# Reviewing antibody swaps against an S26 family signal peptidase

This site asks one binder to satisfy several kinds of chemistry: a nonpolar patch where helices meet a proline-containing loop, exposed backbone that can take hydrogen bonds, and scattered charges of both signs. The target is the S26 family signal peptidase of Hyphomonas chukchiensis, and the binder is an antibody Fv. All structures here are computed models, and all outcomes are predictions drawn from them, not measurements.

Target sequence: MDGVSRGDLVVSNLPEEASKLASERHYLAPGIPVIKTVRALDGDRVCEIDGVLEINGAPTVRLLPADRLGRALPSPWKGCSQLQPGEVLLLSDRTPDSFDGRYFGAVRKSDIVGQAVWLGGAGKQPVEDGFEESGMRPEVT

Starting Fv: VH: DVQLQESGPSLVKPSQTLSLTCSVTGDSIILENWSWIRKFPGNRLEYMGYVLFAGRKTYNPSLKSRISITRDTSKNQYYLDLNSVTTEDTATYYCANNTDPYWGQGTLVTVSA VL: DIVLTQSPATLSVTPGNSVSLSCRASQSVSSYLHWYQQKSHESPRLLIKAVSKLLSGIPSRFSGSGSGTDFTLSINSVETEDFGMYFCQQSWSSNYTFGGGTKLEIK

Co-folded model of the target and the binder:
């Protein structure tokens, strides 16, 4: 998917290992893509220290050490890493429970299947609970 | 208890490929970031590379044409291959996670004709 | 690559005295600077992460300070078990690097 920009709402497949983990832990059904916001692109520096994710030095989200059942969560950003061409960091800022790029790392632009817009948005927020099932289907443009 | 154990040859000839295995017990390697580190004679330490959750790999640029780190999550093992070795690759090789305290005991590999 | 320069290369100390070990980075590493100890015949052991945060089980006589390019590991009242090698390591760059080490030895 070319032409993604920071702040875009996108629909993406998970990396294979992340999709397997999410299915085994009942965060998401197998093969269900996620809807998340593009928060970093190639050339951006992503760092984690003390459970805080920073993008280019700016704090963004916190990482939980475990899910609601006490099972450990991945921590791929310990230290810093600069995103490579074709890599995208996907986050949701709306809940601390989002299963997103803070835990599974960057996705490839090829994993992004479309951009999204909110449908029926009166009174309804997008809900991408990383540790709870999502109740909302995205519309791919 | 998490334990790491390096295994492989202690002697490798120049121009050959050095192949090492890290076996992890007591936890799954799928959730952690796992690395290879080596210590040269004279106490210099070098990060060689690491594999992250979801399979992303990062290699030391000085090694990038010679190094491969792979894993088998069903065996809970990850591997180092370093090709075209020279005597300068003589070192003690450690497997470790990025969240210490989990380091292997290290294995000395000598590269000699 | 970010070069970490440790000084002194060797530090001789009588047990009970205090010491400070220096690590200087060739460019800022922010607070992404860590300290390892390696005793003879042992694997490296992380002592302090993120400049100043002691890991669980590390004696409180160890402390870290600094920021940016200049960092210090301090050991108050050195004990005989503290002798060995000390390395700083940065994780600011994706290419992690270690310092050359300081050998702490009995005087």
């Amino acid at each position: 998917m070319d032409g993604v920009s920071r702040g875009d709402l996108v629909v993406s497949n998970l990396p294979e290992e992340a999709s397997k983990l999410a299915s085994e832990r009942h965060y998401l059904a197998p093969g269900i893509p996620v809807i998340k916001t593009v928060r970093a692109l190639d050339g951006d520096r992503v760092c984690e220290i003390d459970g805080v994710l920073e993008i280019n030095g700016a704090p963004t989200v916190r990482l939980l050490p475990a899910d609601r059942l006490g099972r450990a969560l991945p921590s791929p950003w310990k230290g810093c890493s600069q995103l490579q061409p074709g890599e995208v960091l996907l986050l949701s800022d709306r809940t601390p429970d989002s299963f997103d790029g803070r835990y599974f790392g960057a996705v490839r632009k090829s994993d992004i299947v479309g951009q999204a817009v909110w449908l029926g948005g009166a009174g309804k927020q997008p809900v991408e609970d990383g540790f709870e099932e999502s109740g909302m289907r995205p519309e791919v443009t | 208890d998490v334990q790491l154990q390096e295994s492989g040859p202690s002697l490798v000839k120049p121009s050959q490929t050095l192949s090492l295995t890290c076996s992890v017990t007591g936890d799954s390697i799928i959730l952690e970031n796992w690395s290879w580190i080596r210590k040269f004679p004279g106490n210099r330490l070098e990060y060689m590379g690491y594999v992250l959750f979801a399979g992303r790999k990062t290699y030391n640029p000085s090694l990038k044409s010679r190094i491969s780190i792979t894993r088998d999550t069903s065996k809970n093992q990850y591997y180092l291959d370093l090709n075209s070795v020279t005597t300068e690759d003589t070192a003690t090789y450690y497997c470790a996670n990025n969240t210490d305290p989990y380091w292997g005991q290290g294995t000395l590999v000598t590269v000699s004709a | 690559d970010i070069v970490l320069t440790q000084s002194p290369a060797t530090l001789s100390v009588t047990p009970g005295n205090s010491v400070s070990l220096s690590c200087r980075a060739s460019q800022s590493v922010s607070s992404y600077l860590h300290w390892y100890q390696q005793k003879s015949h042992e694997s490296p052991r992380l002592l302090i992460k993120a400049v100043s945060k002691l890991l669980s089980g590390i004696p409180s006589r160890f402390s870290g300070s600094g920021s940016g390019t200049d960092f210090t590991l301090s050991i108050n009242s050195v004990e005989t078990e503290d002798f060995g090698m000390y390395f700083c390591q940065q994780s600011w760059s994706s290419n992690y690097t270690f310092g050359g080490g300081t050998k702490l030895e009995i005087k």

Heavy- and light-chain residues carry the prefixes H: and L:, numbered sequentially along each chain. Residues without a prefix belong to the target. Each design is compared with the working design, the best one so far.

## Y to F at position L:32 and W to D at position L:92

L:Y32 in CDR-L1 lies against C47, I49, G79 and C80 and hydrogen-bonds to E54. L:W92 in CDR-L3 covers R45, C47 and C80, and its backbone bonds to R45.

The pair ranks worse than the starting design. L:F32 keeps the packing but loses the E54 bond. L:D92 retains the backbone bond and forms a salt bridge with R45, but gives up the ring contacts, while CDR-L2 loses packing with I49 and D50. The new bridge apparently cannot cover these losses, though neither swap can be blamed alone.

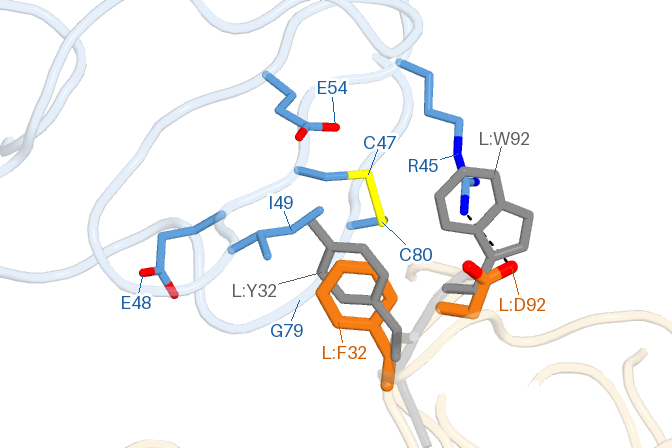
Y to F at L:32 and W to D at L:92 near R45, C47, E54 and C80, with old side chains gray, new ones orange and target residues blue. Here and below, any dashes link polar atoms that lie close in one sampled model; the discussion ignores those that don't recur across predictions.

## R to L at position H:56

H:R56 in CDR-H2 hydrogen-bonds to S81 and forms a salt bridge with E87.

Leucine is predicted to impair binding. It only grazes E87 and A106, and a shorter, nonpolar side chain can replace neither polar interaction, which probably explains the drop.

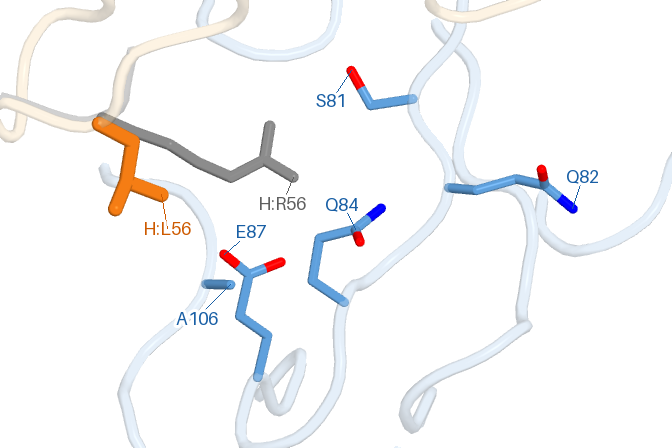
R to L at H:56, with target residues S81, E87 and A106.

## N to D at position H:33

H:N33 in CDR-H1 hydrogen-bonds to the backbone of S75.

This design scores below the working design. H:D33 loses the bond and only brushes S75 and P76. Aspartate has no side-chain hydrogen to donate, and an unpartnered charge beside this loop is likely costly.

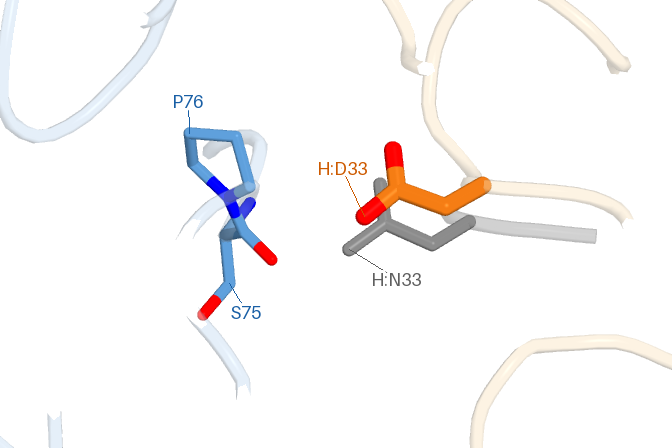
N to D at H:33, beside target residues S75 and P76.

## I to H at position H:30

H:I30 in CDR-H1 makes only glancing contact with E17.

The ranking is essentially unchanged, and the swap is not kept. Histidine finds no lasting partner, so little seems to be lost or gained.

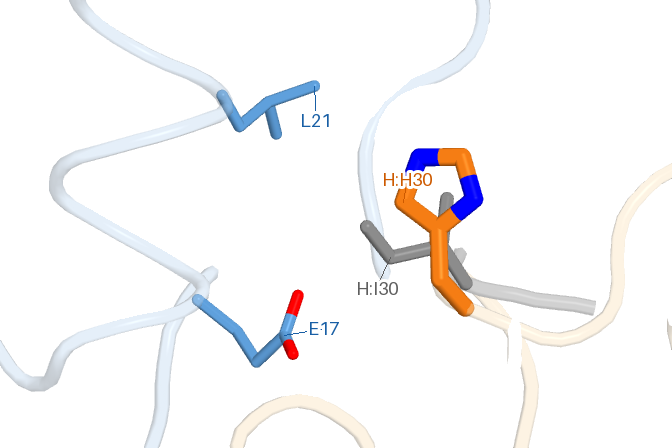
I to H at H:30, near target residues E17 and L21.

## Y to I at position L:96

L:Y96 in CDR-L3 hydrogen-bonds to the backbone of K78.

With isoleucine, the Fv is predicted to bind more weakly. L:I96 makes no steady contact with the target. It lacks tyrosine's reach and hydroxyl, and nothing appears to compensate for the missing bond.

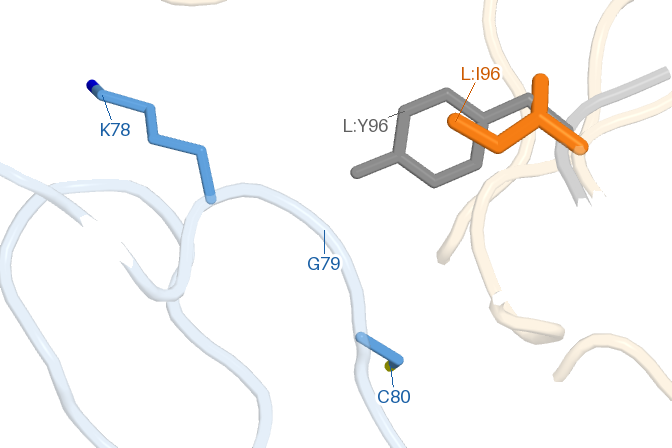
Y to I at L:96, with target residues K78, G79 and C80.

## S to N at position L:31

L:S31 in CDR-L1 sits at the fringe of the interface, just reaching I49.

Asparagine scores level with serine and is not carried forward. It too only skims I49. Elsewhere, L:Y96 adds a bond to the C80 backbone and H:R56 leans on E87, without evident benefit.

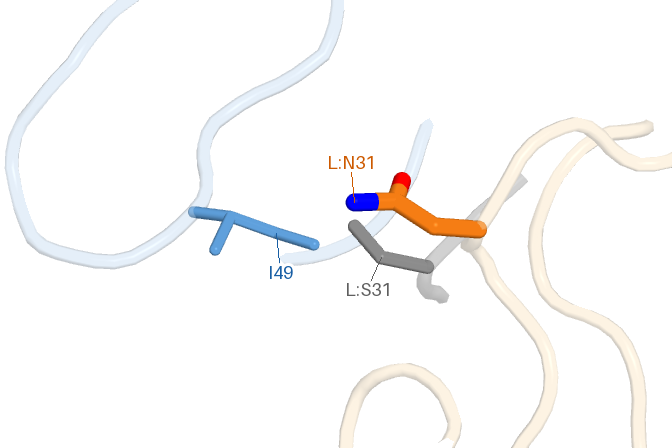
S to N at L:31, beside target residue I49.

## L to I at position H:31 and F to L at position H:53

These residues share the nonpolar patch. H:L31 in CDR-H1 rests against L21, A72 and P74, while H:F53 in CDR-H2 nestles among E17, A18, L21, P74 and F104.

The design ranks far lower. H:I31 has no stable contact, and H:L53 keeps E17, P74 and F104 but loses A18 and L21. A new salt bridge from H:D100 to K78 does not rescue it. Both replacements are hydrophobic, so the patch probably demands a particular shape, although their separate costs are unknown.

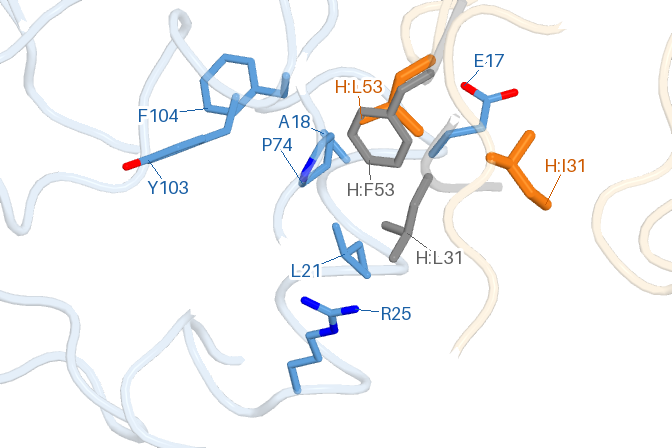
L to I at H:31 and F to L at H:53, with target residues E17, A18, L21, P74 and F104.

## F to D at position H:53

Here only H:F53 changes, giving up the ring that lies between the helical residues and P74.

Aspartate scores far below the working design. The modeled complex is too uncertain to assign new contacts. A small anion would plausibly leave the nonpolar patch unfilled and be repelled by E17.

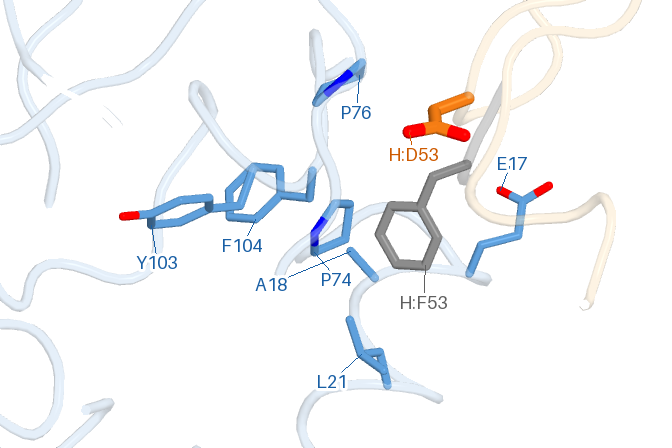
F to D at H:53, among target residues E17, A18, L21, P74 and F104.

## N to G at position H:33

This swap removes the side chain with which H:N33 bonds to the S75 backbone.

It is predicted to improve binding and becomes the working design. H:G33 makes no steady contact itself, but H:L31 gains a backbone-to-backbone hydrogen bond with S75. L:K53 loses its packing against D50. Glycine may give CDR-H1 the room or flexibility to meet the target loop directly, which aspartate would not offer.

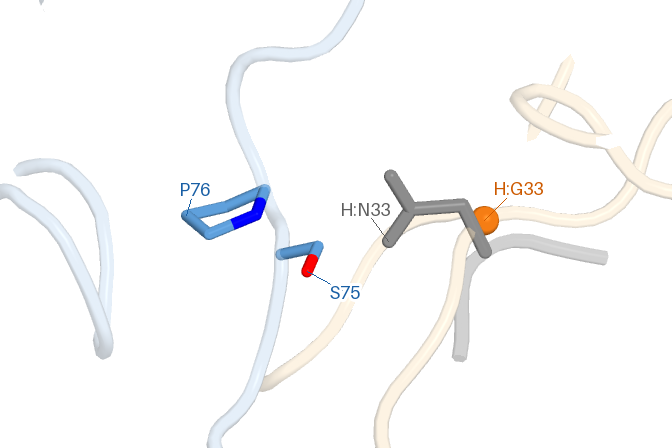
N to G at H:33, beside target residues S75 and P76.

## L to I at position H:31 and G to Y at position H:55

H:L31 now combines its contacts to L21, A72 and P74 with the S75 backbone bond. H:G55 in CDR-H2 only brushes E17.

Together the swaps rank worse. H:I31 keeps the packing this time and adds L73, but loses the S75 bond. H:Y55 bonds to E17 through its backbone. Isoleucine's branching near the main chain may disturb CDR-H1, but replacing the glycine could also carry a cost.

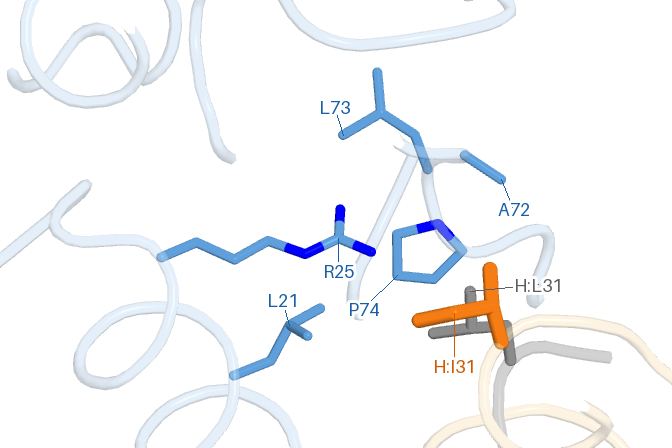
L to I at H:31, with target residues L21, A72, L73 and P74.

## I to R at position H:30 and L to A at position H:52

Both old residues make marginal contacts, H:I30 with E17 and H:L52, in CDR-H2, with P76.

This design scores above the working design and replaces it. H:R30 forms a salt bridge with E24, and H:A52 settles against P76. H:R56 also meets P76, while H:Y50 and H:N98 contact K78 as H:T99 lets go. Arginine offers reach and charge that histidine largely lacks, and alanine may let the target loop sit closer. This comparison cannot separate the effects.

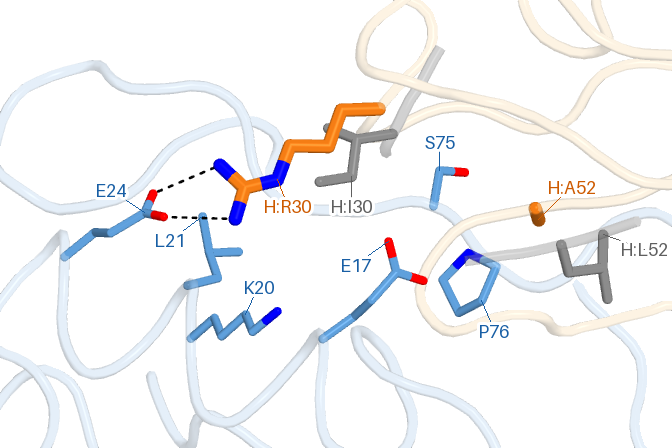
I to R at H:30 and L to A at H:52, with target residues E17, E24 and P76.

## Y to R at position L:32

L:Y32 still lies across C47, I49, G79 and C80, hydrogen-bonded to E54.

The predicted binding is weaker with arginine. L:R32 forms a salt bridge with E54 and retains I49 and C80, but loses C47 and G79. Heavy-chain packing around P76 and K78 also shifts, mostly loosening. A flat ring with a polar tip seems to suit this surface better than a flexible cation.

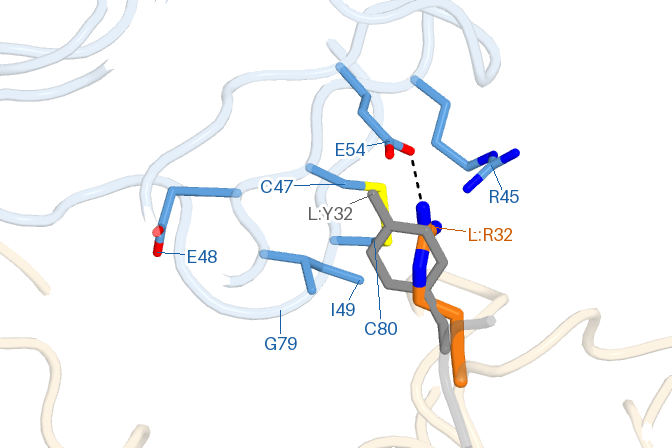
Y to R at L:32, with target residues C47, I49, E54, G79 and C80.

## A to L at position H:52

H:A52 rests against P76. Restoring leucine while keeping H:R30 isolates this position.

The reversion ranks lower. Leucine also contacts P76, but H:R56 loses P76 and W77, and H:Y50 loses its packing with K78. A new bridge between L:K49 and D50 does not make up the difference. Alanine therefore contributes in its own right, probably by leaving room for its neighbors.

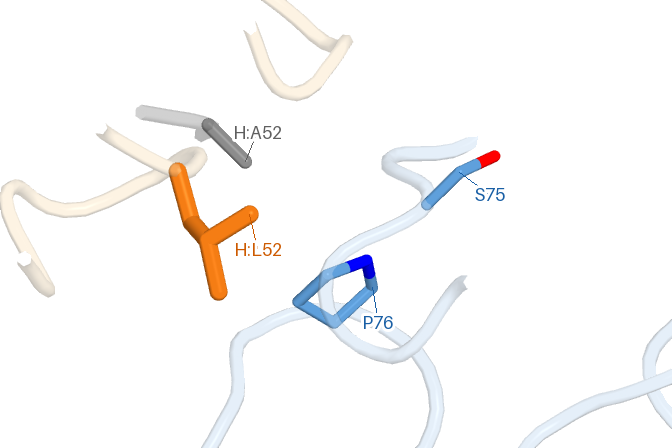
A to L at H:52, beside target residues S75 and P76.

## E to G at position H:32 and W to Y at position L:92

H:E32 in CDR-H1 just grazes S75. L:W92 covers R45, C47 and C80 and bonds to R45 through its backbone.

The pair ranks higher and becomes the working design. H:G32 remains marginal, and L:Y92 keeps both interactions with R45 while losing C47 and C80. The contacts do not explain the gain. A second glycine may ease the fit of CDR-H1, but neither swap is tested alone.

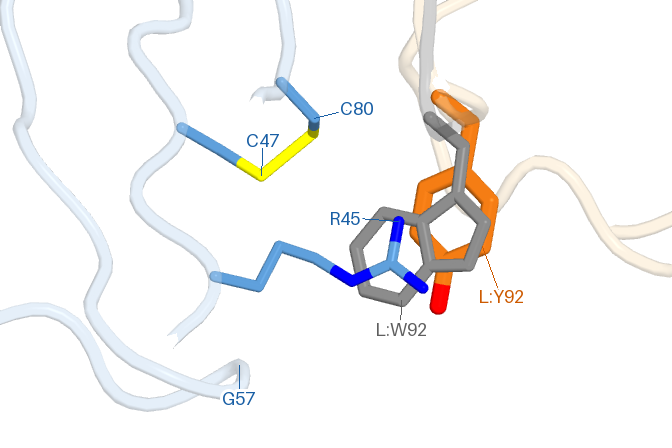
W to Y at L:92, with target residues R45, C47 and C80.

## S to D at position L:91 and Y to D at position L:96

In CDR-L3, L:S91 pairs backbone to backbone with C80, and L:Y96 now bonds to the backbones of K78 and C80.

The design ranks about the same and is not adopted. L:D91 keeps the C80 bond, touches G79 and forms a salt bridge with K78. L:D96 loses the tyrosine's bonds and hardly reaches K78. Gains at one position may offset losses at the other.

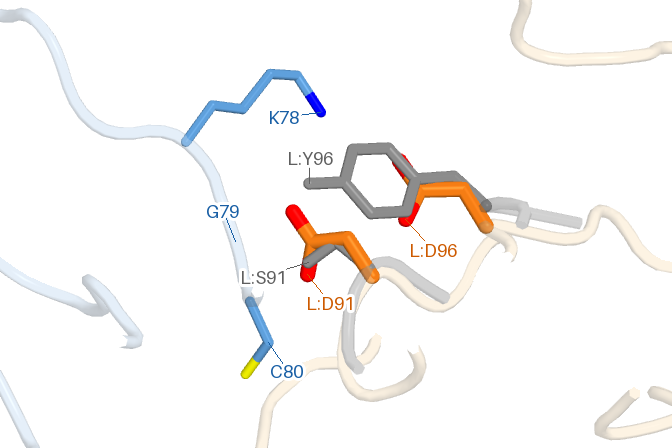
S to D at L:91 and Y to D at L:96, with target residues K78, G79 and C80.

## A to F at position H:52

The small methyl group of H:A52 sits against P76.

Phenylalanine is predicted to weaken binding. It contacts S75 as well as P76, but H:L31 loses its S75 bond, H:Y50 loses a bond to the P76 backbone, and framework residue H:Y47 leaves K78. As with leucine, bulk here seems to cost the neighbors more than it adds.

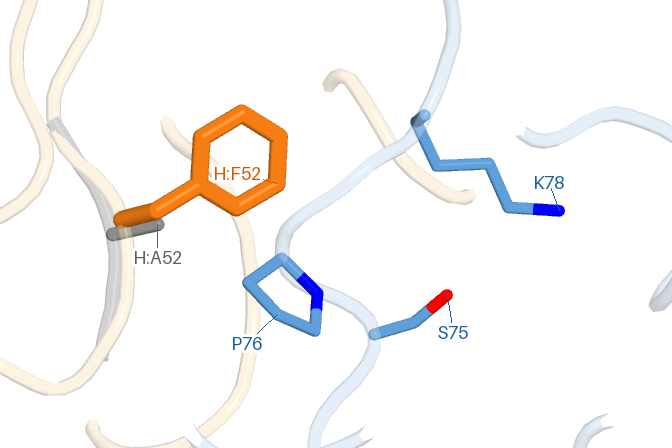
A to F at H:52, with target residues S75, P76 and K78.

## F to Y at position H:53

This swap adds a hydroxyl to H:F53, whose ring contacts E17, A18, L21, P74 and F104.

Tyrosine scores below phenylalanine. It gains a hydrogen bond to the E17 backbone but loses L21. Accommodating the hydroxyl may shift the ring out of its best nonpolar fit.

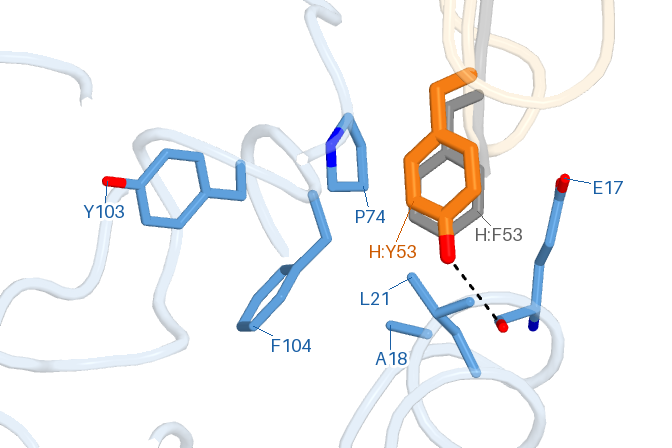
F to Y at H:53, among target residues E17, A18, L21, P74 and F104.

## The resulting design and what the site asks for

The best design carries I to R at H:30, E to G at H:32, N to G at H:33, L to A at H:52 and W to Y at L:92. It ranks far better than the start, and its interface is modeled with confidence.

Final Fv: VH: DVQLQESGPSLVKPSQTLSLTCSVTGDSIRLGGWSWIRKFPGNRLEYMGYVAFAGRKTYNPSLKSRISITRDTSKNQYYLDLNSVTTEDTATYYCANNTDPYWGQGTLVTVSA VL: DIVLTQSPATLSVTPGNSVSLSCRASQSVSSYLHWYQQKSHESPRLLIKAVSKLLSGIPSRFSGSGSGTDFTLSINSVETEDFGMYFCQQSYSSNYTFGGGTKLEIK

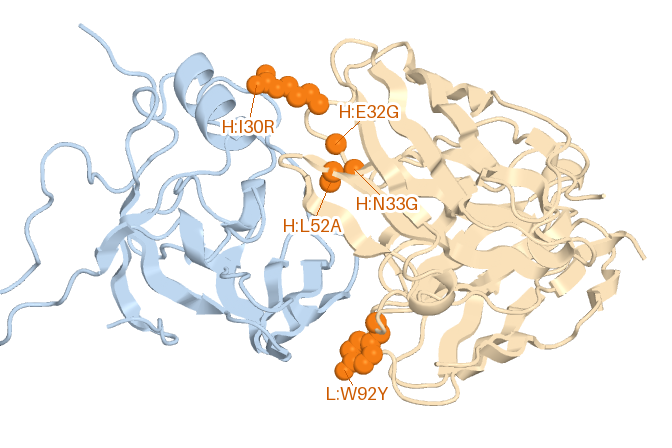
The whole final complex, with the target pale blue, the binder pale orange and side chains that differ from the start as orange spheres.

On the patch around L21, P74 and F104, the predictions favor phenylalanine at H:53, with leucine beside it at H:31. Avoid charge or an added hydroxyl at H:53. Both designs with isoleucine at H:31 rank lower, though each includes another swap.

Beside S75 and P76, they favor small residues: glycine at H:33 and alanine at H:52. These appear to let H:L31, H:Y50 and H:R56 engage the target loop. Avoid aspartate at H:33 and bulk at H:52.

On the light chain, they favor tyrosine at L:32, covering C47, I49 and C80 while bonding to E54. L:S91 and L:Y96 hold the backbone around K78 and C80, and that tyrosine is best kept unless its loss is compensated.

Among the charges, they favor arginine at H:56 for S81 and E87. H:R30 opposite E24, H:G32, and L:Y92 against R45 belong to favored combinations, but their individual value is unresolved. A new salt bridge or hydrogen bond is not enough by itself, and the predictions disfavor one that comes at the expense of a well-seated ring.